Q: What is the target?

A: It is an Alcanivorax sp. 1008 protein containing an antitoxin Xre/MbcA/ParS toxin-binding domain, and the sequence may cover just one domain. The binder is a 118-residue nanobody.

Q: Where is the site, given these sequences, each numbered sequentially?

Target: MYPETSLNEGLMAGANKPQPTKRIATALAADVLGSPENAKAWLNTPNAALGSKKPADLLSTQAGTNQVCSVLYAIQYGGAV

Starting nanobody: QVKLEESGGGLVQAGGSLRLSCAASGSTFGPDIMGWFRQAPGKEREFVADIGKIRKNAYYADSVKGRFTIYRDNYKNTVYLQMNSLKPEDTAVYYCNAFDIRSLDNYWGQGTQVTVSS

Predicted complex (target, then binder):
């Protein structure tokens, strides 16, 4: 039996699936946040949703890249109520 | 799920031009990032260009900057790669790539051959 945290389900689900790259996450940030300049600022700012880590620092691992993309998804779609 | 169909490949002389197209189907809102990779025989697949859906920011590999232009038509969910000033080194199978943020999945086309002679 493998314990999984529900918070990280989307972040860990990428282990057996095609997964975003650092380049994709960076491009996605620019698209979601409105410009490459906004993306750069966001990537280099500690983020509470990521345990107060800079999103850019998480892009060195696949799990971190999935986390960053999931936060960008929440920014784009999660507030649409 | 997203399906990608590439077209526009072929044989062209050095200095010539080609335009690749890739149509995406099966995505309600269109893929968030669409782009192109290429693979020459015996080499690893390498990034060429990609473009976002909303702001359409385009990114290019250094080897193609100034010669290739990527653009997309969101109504047709189609990405294009205009390739100018082609060199024999550009010879490869070109693969369309799409990323869907909702599923966190990458999708790949089957590839289209580009051959640059002389």
């Amino acid at each position: 039996m493998y314990p999984e945290t529900s918070l990280n389900e989307g972040l860990m689900a990428g282990a057996n699936k095609p997964q975003p790259t650092k380049r994709i996450a960076t491009a996605l940030a620019a698209d979601v946040l409105g410009s490459p300049e906004n993306a750069k600022a966001w990537l280099n700012t500690p983020n509470a949703a990521l345990g107060s880590k800079k999103p850019a620092d998480l892009l060195s691992t696949q799990a971190g890249t999935n986390q960053v993309c999931s936060v960008l998804y929440a920014i784009q779609y999660g507030g649409a109520v | 799920q997203v399906k990608l169909e590439e077209s526009g490949g072929g044989l062209v002389q050095a200095g010539g031009s080609l335009r690749l197209s890739c149509a995406a189907s099966g995505s309600t809102f269109g893929p968030d990032i669409m782009g192109w990779f290429r693979q020459a025989p015996g080499k690893e697949r390498e990034f060429v260009a990609d473009i976002g859906k909303i702001r359409k920011n385009a990114y290019y590999a250094d080897s193609v900057k100034g010669r290739f232009t990527i653009y997309r038509d969101n109504y047709k969910n189609t990405v294009y790669l205009q390739m100018n000033s082609l060199k024999p080194e550009d010879t490869a199978v070109y693969y369309c790539n799409a990323f869907d943020i909702r599923s966190l999945d990458n999708y790949w086309g089957q590839g289209t051959q580009v051959t640059v002679s002389s």

A: It centres on the target helix carrying Arg23, Ile24, Ala27, Leu28 and Asp31, with adjoining loops and a second helical stretch around Tyr73. The nanobody meets it with all three CDR loops and some framework. Nothing here was made or measured: structures and binding effects alike are computed.

Q: What does Asp105→Arg do in the binder's CDR3?

A: Computed binding goes up, and this becomes the working design. The aspartate only grazes target Pro18, whereas arginine rests against it. No salt bridge appears, so the longer side chain may simply cover the proline ring better.

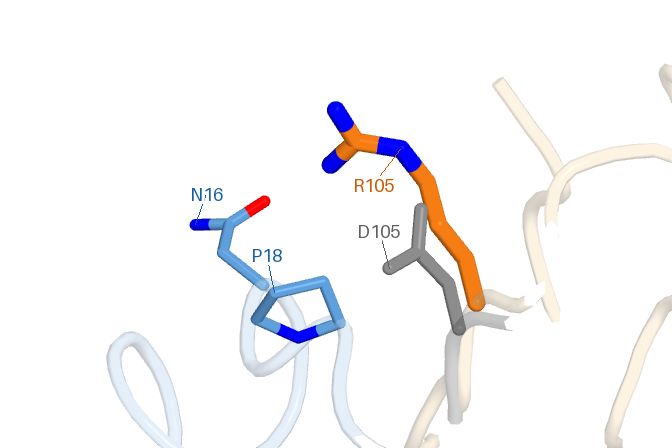
Asp105→Arg near target Asn16 and Pro18, with the old binder laid onto the new pose, the old side chain gray, the new one orange and target residues blue. Dashes in these pictures mark polar contacts in a single prediction; a bond that most other predictions lack is treated as absent in the text.

Q: What about Asp32→Gly + Ile33→Arg + Lys53→Thr, across CDR1 and CDR2?

A: The variant is predicted to bind more weakly and is dropped. Arg33 forms a salt bridge with target Asp31, but loses isoleucine's contact with target Ile24 and brings positive charge near target Arg23. Thr53 lacks lysine's backbone hydrogen bond to Asp31, Gly32 remains marginal, and the binder repositions. Charge repulsion could contribute, but no single mutation can be blamed.

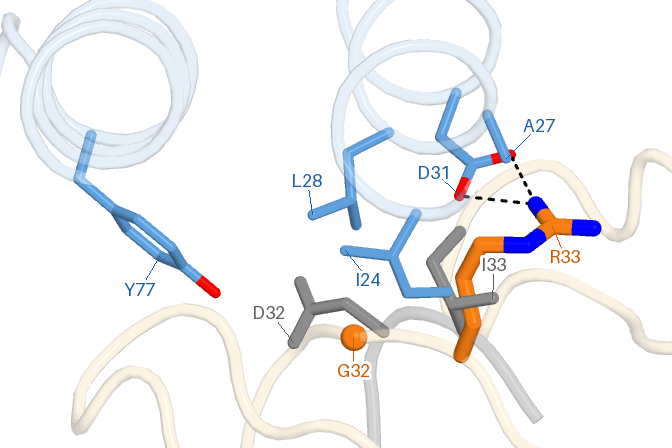
Ile33→Arg and Asp32→Gly with target Ile24, Ala27, Leu28, Asp31 and Tyr77.

Q: How does Ile101→Arg fare in CDR3?

A: It underperforms badly in silico, so isoleucine stays. Ile101 lies against target Leu28, Leu72 and Tyr73, while the arginine variant has no reliably predicted placement. That hydrophobic patch probably cannot accommodate a long, charged side chain.

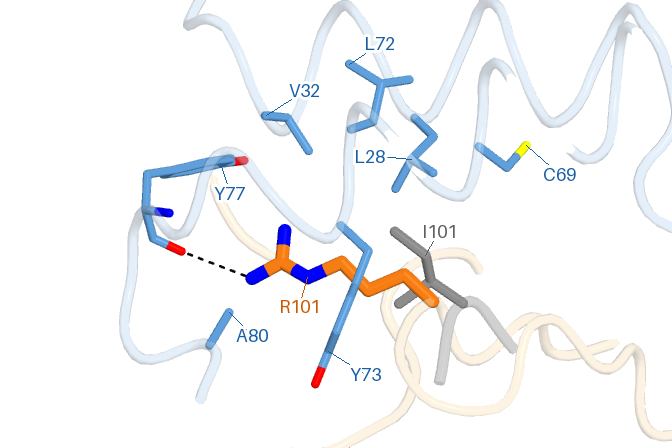
Ile101→Arg with target residues including Leu28, Leu72, Tyr73 and Tyr77.

Q: And Ile54→Arg in CDR2?

A: This variant scores above the working design in the predictions and replaces it. Arginine keeps isoleucine's backbone hydrogen bond to target Asp31, adds a salt bridge to it, and hydrogen-bonds to target Gln76 and Tyr77. Binder Arg45 and Trp108 also reach target Ala15, while CDR3 loses some contact with target Leu72 and Tyr73. These polar surroundings may suit arginine better than isoleucine, though that does not show the new bonds are required.

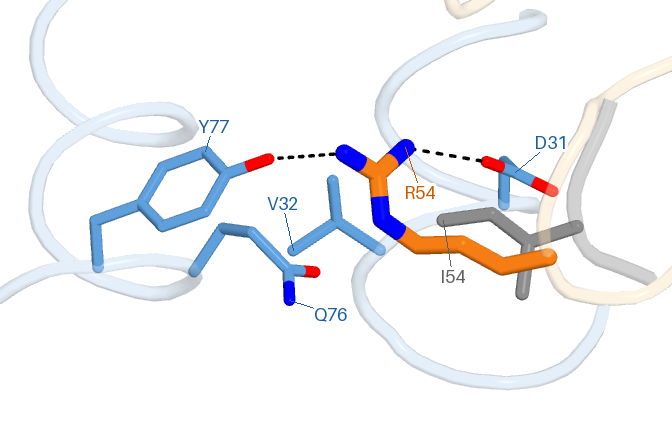
Ile54→Arg with target Asp31, Val32, Gln76 and Tyr77.

Q: What happens with Gly52→Thr, also in CDR2?

A: Computed binding goes down sharply, and glycine is retained. Where glycine just brushes target Asp31, threonine hydrogen-bonds to it and touches target Ala27. However, the binder moves, losing its Lys53 backbone bond to Asp31 and its Ile33 contact with Ala27. There seems to be too little room for a side chain, even one that makes contacts.

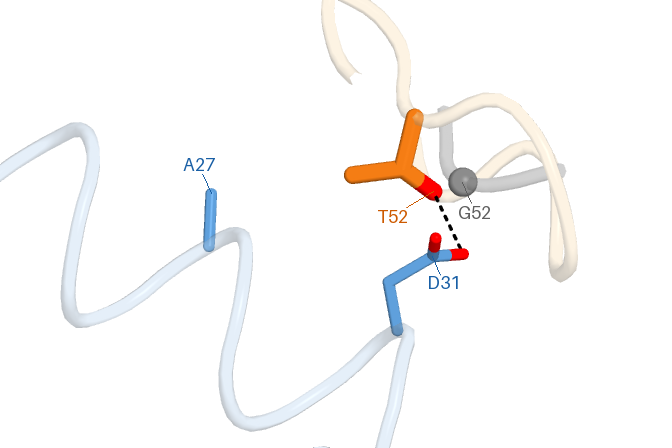
Gly52→Thr with target Ala27 and Asp31.

Q: What does Ile101→Ala do?

A: It is predicted to bind more weakly, so the working design stands. Alanine still touches target Leu28 and Tyr73, but the binder settles differently. Its Phe99 gains target Cys69, while its Ile33 leaves target Ile24 and its Arg54 loses the salt bridge. In this setting, the smaller side chain may support the original arrangement less well.

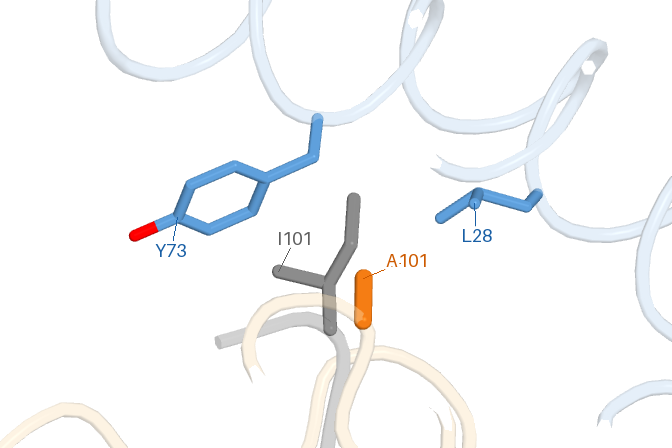
Ile101→Ala with target Leu28 and Tyr73, the old binder laid onto the new pose.

Q: What about Asn57→Ile + Ile101→Ala + Asn106→Val, spanning CDR2 and CDR3?

A: The combination outperforms the working design in silico, and all three mutations carry forward. Ile57 extends asparagine's contact with target Pro36 to Ala30 and Ser35. Val106 gives up a hydrogen bond to the backbone of target Gln19, but keeps the backbone pairing with target Pro18 and now lies against Gln19 and Ile24. Ala101 retains target Leu28 and Tyr73.

Since the alanine alone was unfavorable, the gain presumably involves added nonpolar contact at 57, 106 or both, which may also change how alanine fits.

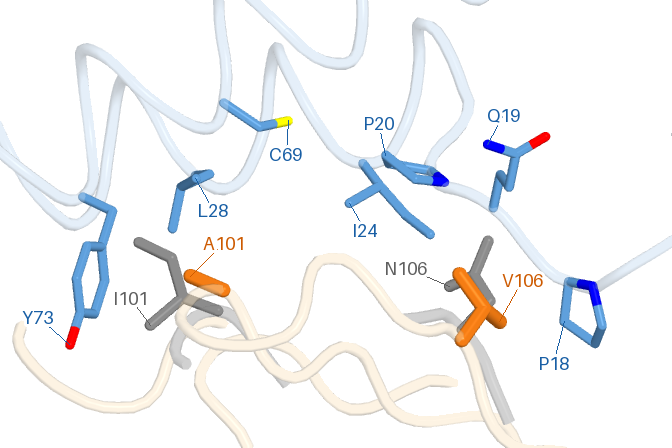
Asn106→Val and Ile101→Ala with target residues including Pro18, Gln19, Ile24, Leu28 and Tyr73.

Q: How does Gly52→Lys fare?

A: It scores far below the working design in silico and is discarded. Glycine sits just off target Asp31, but with lysine the complex cannot be modelled with confidence. Although the charges are complementary, this result and the threonine one suggest that the position needs glycine's small size or backbone freedom.

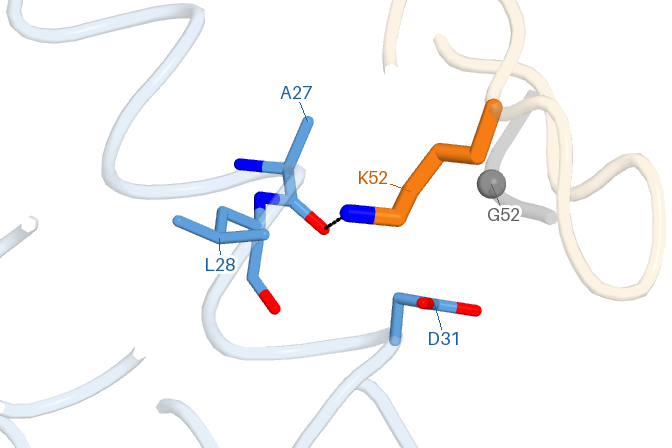
Gly52→Lys with target Ala27, Leu28 and Asp31.

Q: And Leu104→Lys in CDR3?

A: Computed binding is about the same, and leucine stays. Lysine gives up leucine's contact with target Cys69 and only skims target Pro18, Pro20 and Ser70. Meanwhile, binder Arg45 gains a hydrogen bond to target Asn16, and binder Val106 reaches Pro20. Either the leucine contact matters little or these gains offset its loss.

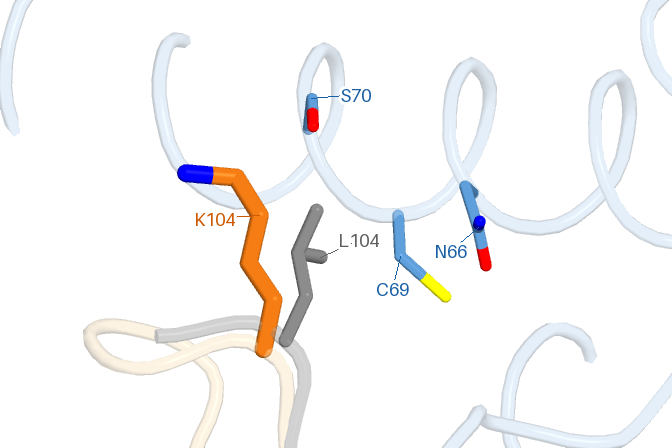
Leu104→Lys with target Asn66, Cys69 and Ser70.

Q: What comes of Phe99→Ile + Ala101→Val + Leu104→Trp, all in CDR3?

A: Predicted binding is much weaker, so none is kept. Ile99 holds target Ile24 but loses phenylalanine's contacts with Pro20 and Cys69. Val101 keeps target Leu28 but not Tyr73, and Trp104 adds target Asn66 alongside Cys69. The binder is displaced, and its Val106 loses the backbone bond to target Pro18. All three replacements are hydrophobic, which points to a problem of shape, though this variant cannot locate it.

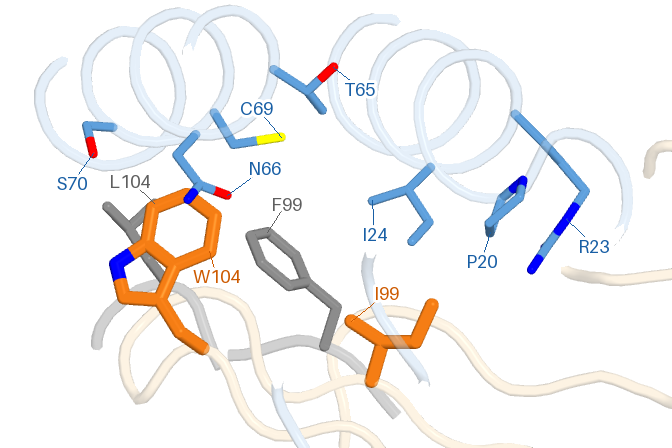
Leu104→Trp and Phe99→Ile with target residues including Pro20, Ile24, Asn66 and Cys69.

Q: What does Asp32→His do in CDR1?

A: It scores level with the working design in silico and is not adopted. Both side chains make only glancing contact with target Leu28 and Asp31, and histidine trades a faint touch on target Tyr77 for equally faint ones on Tyr73 and Gln76. The position appears too peripheral for this swap to matter.

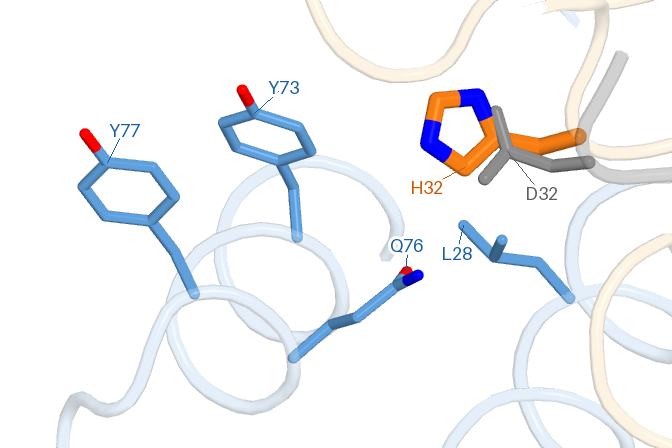
Asp32→His with target Leu28, Tyr73, Gln76 and Tyr77.

Q: How about Arg54→Pro?

A: Computed binding hardly changes, and arginine remains. Proline loses the salt bridge and backbone bond to target Asp31, along with the hydrogen bonds to target Gln76 and Tyr77, while binder Arg55 gains a bond to Asp31's backbone. The contacts do not readily explain the tie. Proline might compensate by stiffening the loop, but arginine's bonds look dispensable in this design.

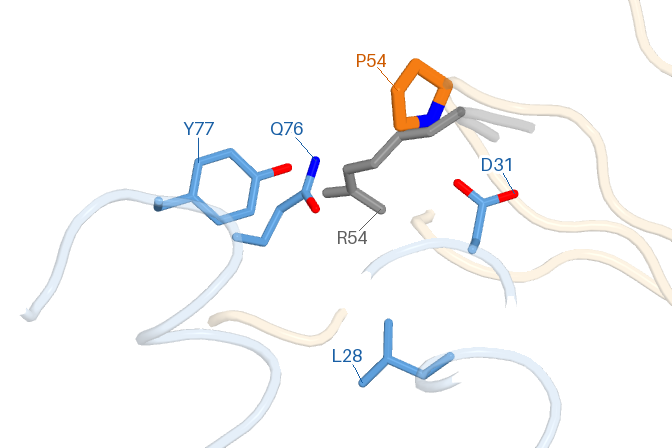
Arg54→Pro with target Leu28, Asp31, Gln76 and Tyr77.

Q: What happens with Phe99→Ala?

A: The variant underperforms by a wide margin in silico and is set aside. Phenylalanine spans target Pro20, Ile24 and Cys69, whereas alanine reaches only Ile24. The binder changes position, with its Ile33 leaving target Leu28 and its Tyr59 leaving target Ala27. The ring probably fills a space that helps seat the whole nanobody.

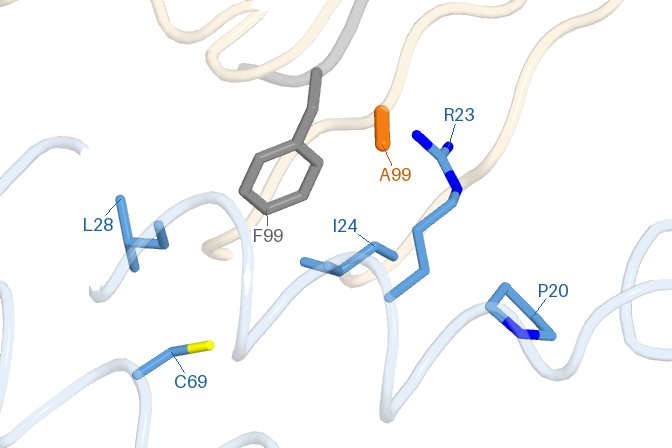
Phe99→Ala with target Pro20, Arg23, Ile24, Leu28 and Cys69.

Q: And Phe99→Ile alone?

A: Computed binding again goes down steeply, so phenylalanine stays. Isoleucine touches target Arg23 and Ile24 but misses Pro20 and Cys69. The nanobody realigns, and its Phe47 comes away from Arg23. Hydrophobicity alone seems insufficient without the ring's reach and flat shape. This mutation could also account for the drop in the earlier triple variant that contained it.

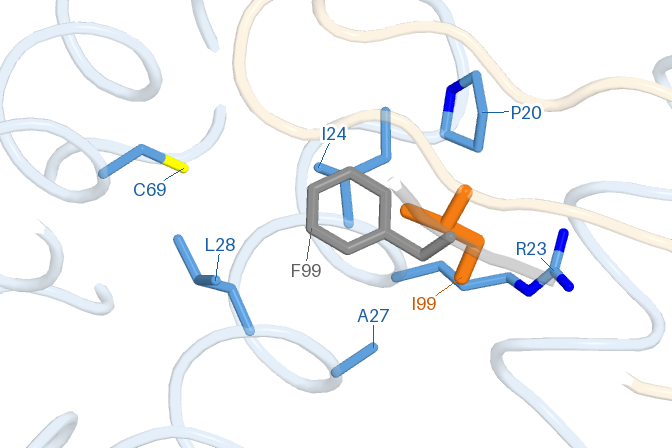
Phe99→Ile with target residues including Pro20, Arg23, Ile24 and Cys69.

Q: What does Ile33→Phe do in CDR1?

A: It is predicted to bind far more weakly and is not carried forward. Phenylalanine keeps isoleucine's contacts with target Ala27 and Leu28 and adds Asp31. However, binder Lys53 loses its backbone bond to Asp31, and binder Ala101 parts from Leu28. The bulkier ring probably crowds its neighbours away from the helix.

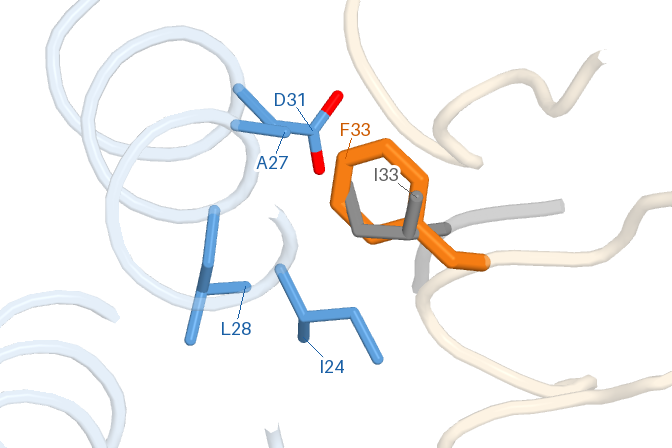
Ile33→Phe with target Ile24, Ala27, Leu28 and Asp31.

Q: How does Pro31→Phe fare in the same binder loop?

A: Computed binding goes up, making this the working design. Neither side chain contacts the target consistently, although neighbouring binder Asp32 now rests against target Leu28. Replacing proline may let CDR1 settle differently, but the contacts offer little explanation.

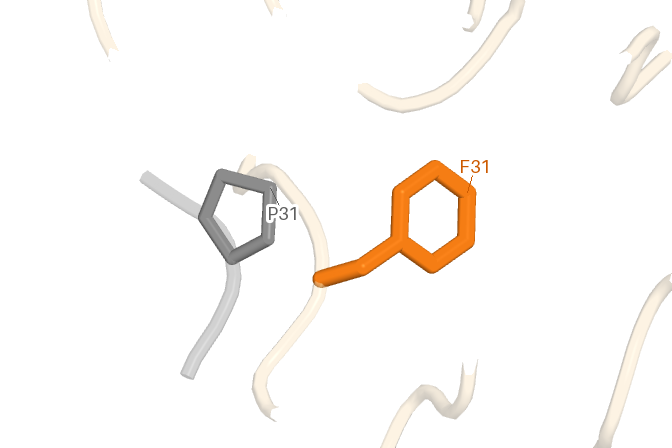
Pro31→Phe, with no target residue close enough to be drawn.

Q: Which design is best overall?

A: The one carrying Pro31→Phe + Ile54→Arg + Asn57→Ile + Ile101→Ala + Asp105→Arg + Asn106→Val. It is predicted to bind far more tightly than the start, with a confidently modelled interface.

Final nanobody: QVKLEESGGGLVQAGGSLRLSCAASGSTFGFDIMGWFRQAPGKEREFVADIGKRRKIAYYADSVKGRFTIYRDNYKNTVYLQMNSLKPEDTAVYYCNAFDARSLRVYWGQGTQVTVSS

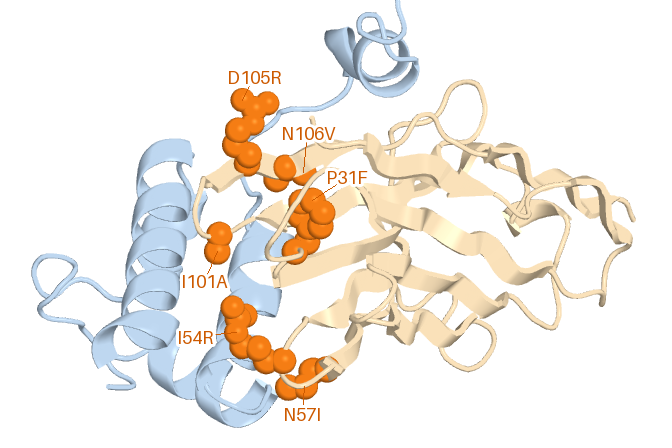
The whole final complex, with the target pale blue, the binder pale orange and side chains that differ from the start as orange spheres.

Q: What does this target want from a binder?

A: The predictions favor a closely fitted nonpolar centre. On the binder, that means an aromatic ring at 99 across target Pro20, Ile24 and Cys69, a medium aliphatic side chain at 33 against target Ala27 and Leu28, and a nonpolar one at 101 facing target Leu28 and Tyr73. Alanine at 101 is favored only together with Ile57 and Val106, which extend the contact onto the flanking target loops.

Around this centre, binder Gly52 appears to let the backbone at 53 to 55 approach and hydrogen-bond with target Asp31. Binder Asp50 pairs with target Arg23 in both the starting and final models, though it was never varied. Arginine is preferred to aspartate at binder position 105, and phenylalanine to proline at 31, the latter apparently indirectly. Binder position 54 takes arginine or proline, and 32 and 104 tolerate some change.

The predictions argue against adding a side chain at 52, replacing the ring at 99 with an aliphatic group, enlarging 33, or putting arginine at 101. Extra contacts tend not to help when they unseat the rest of the interface.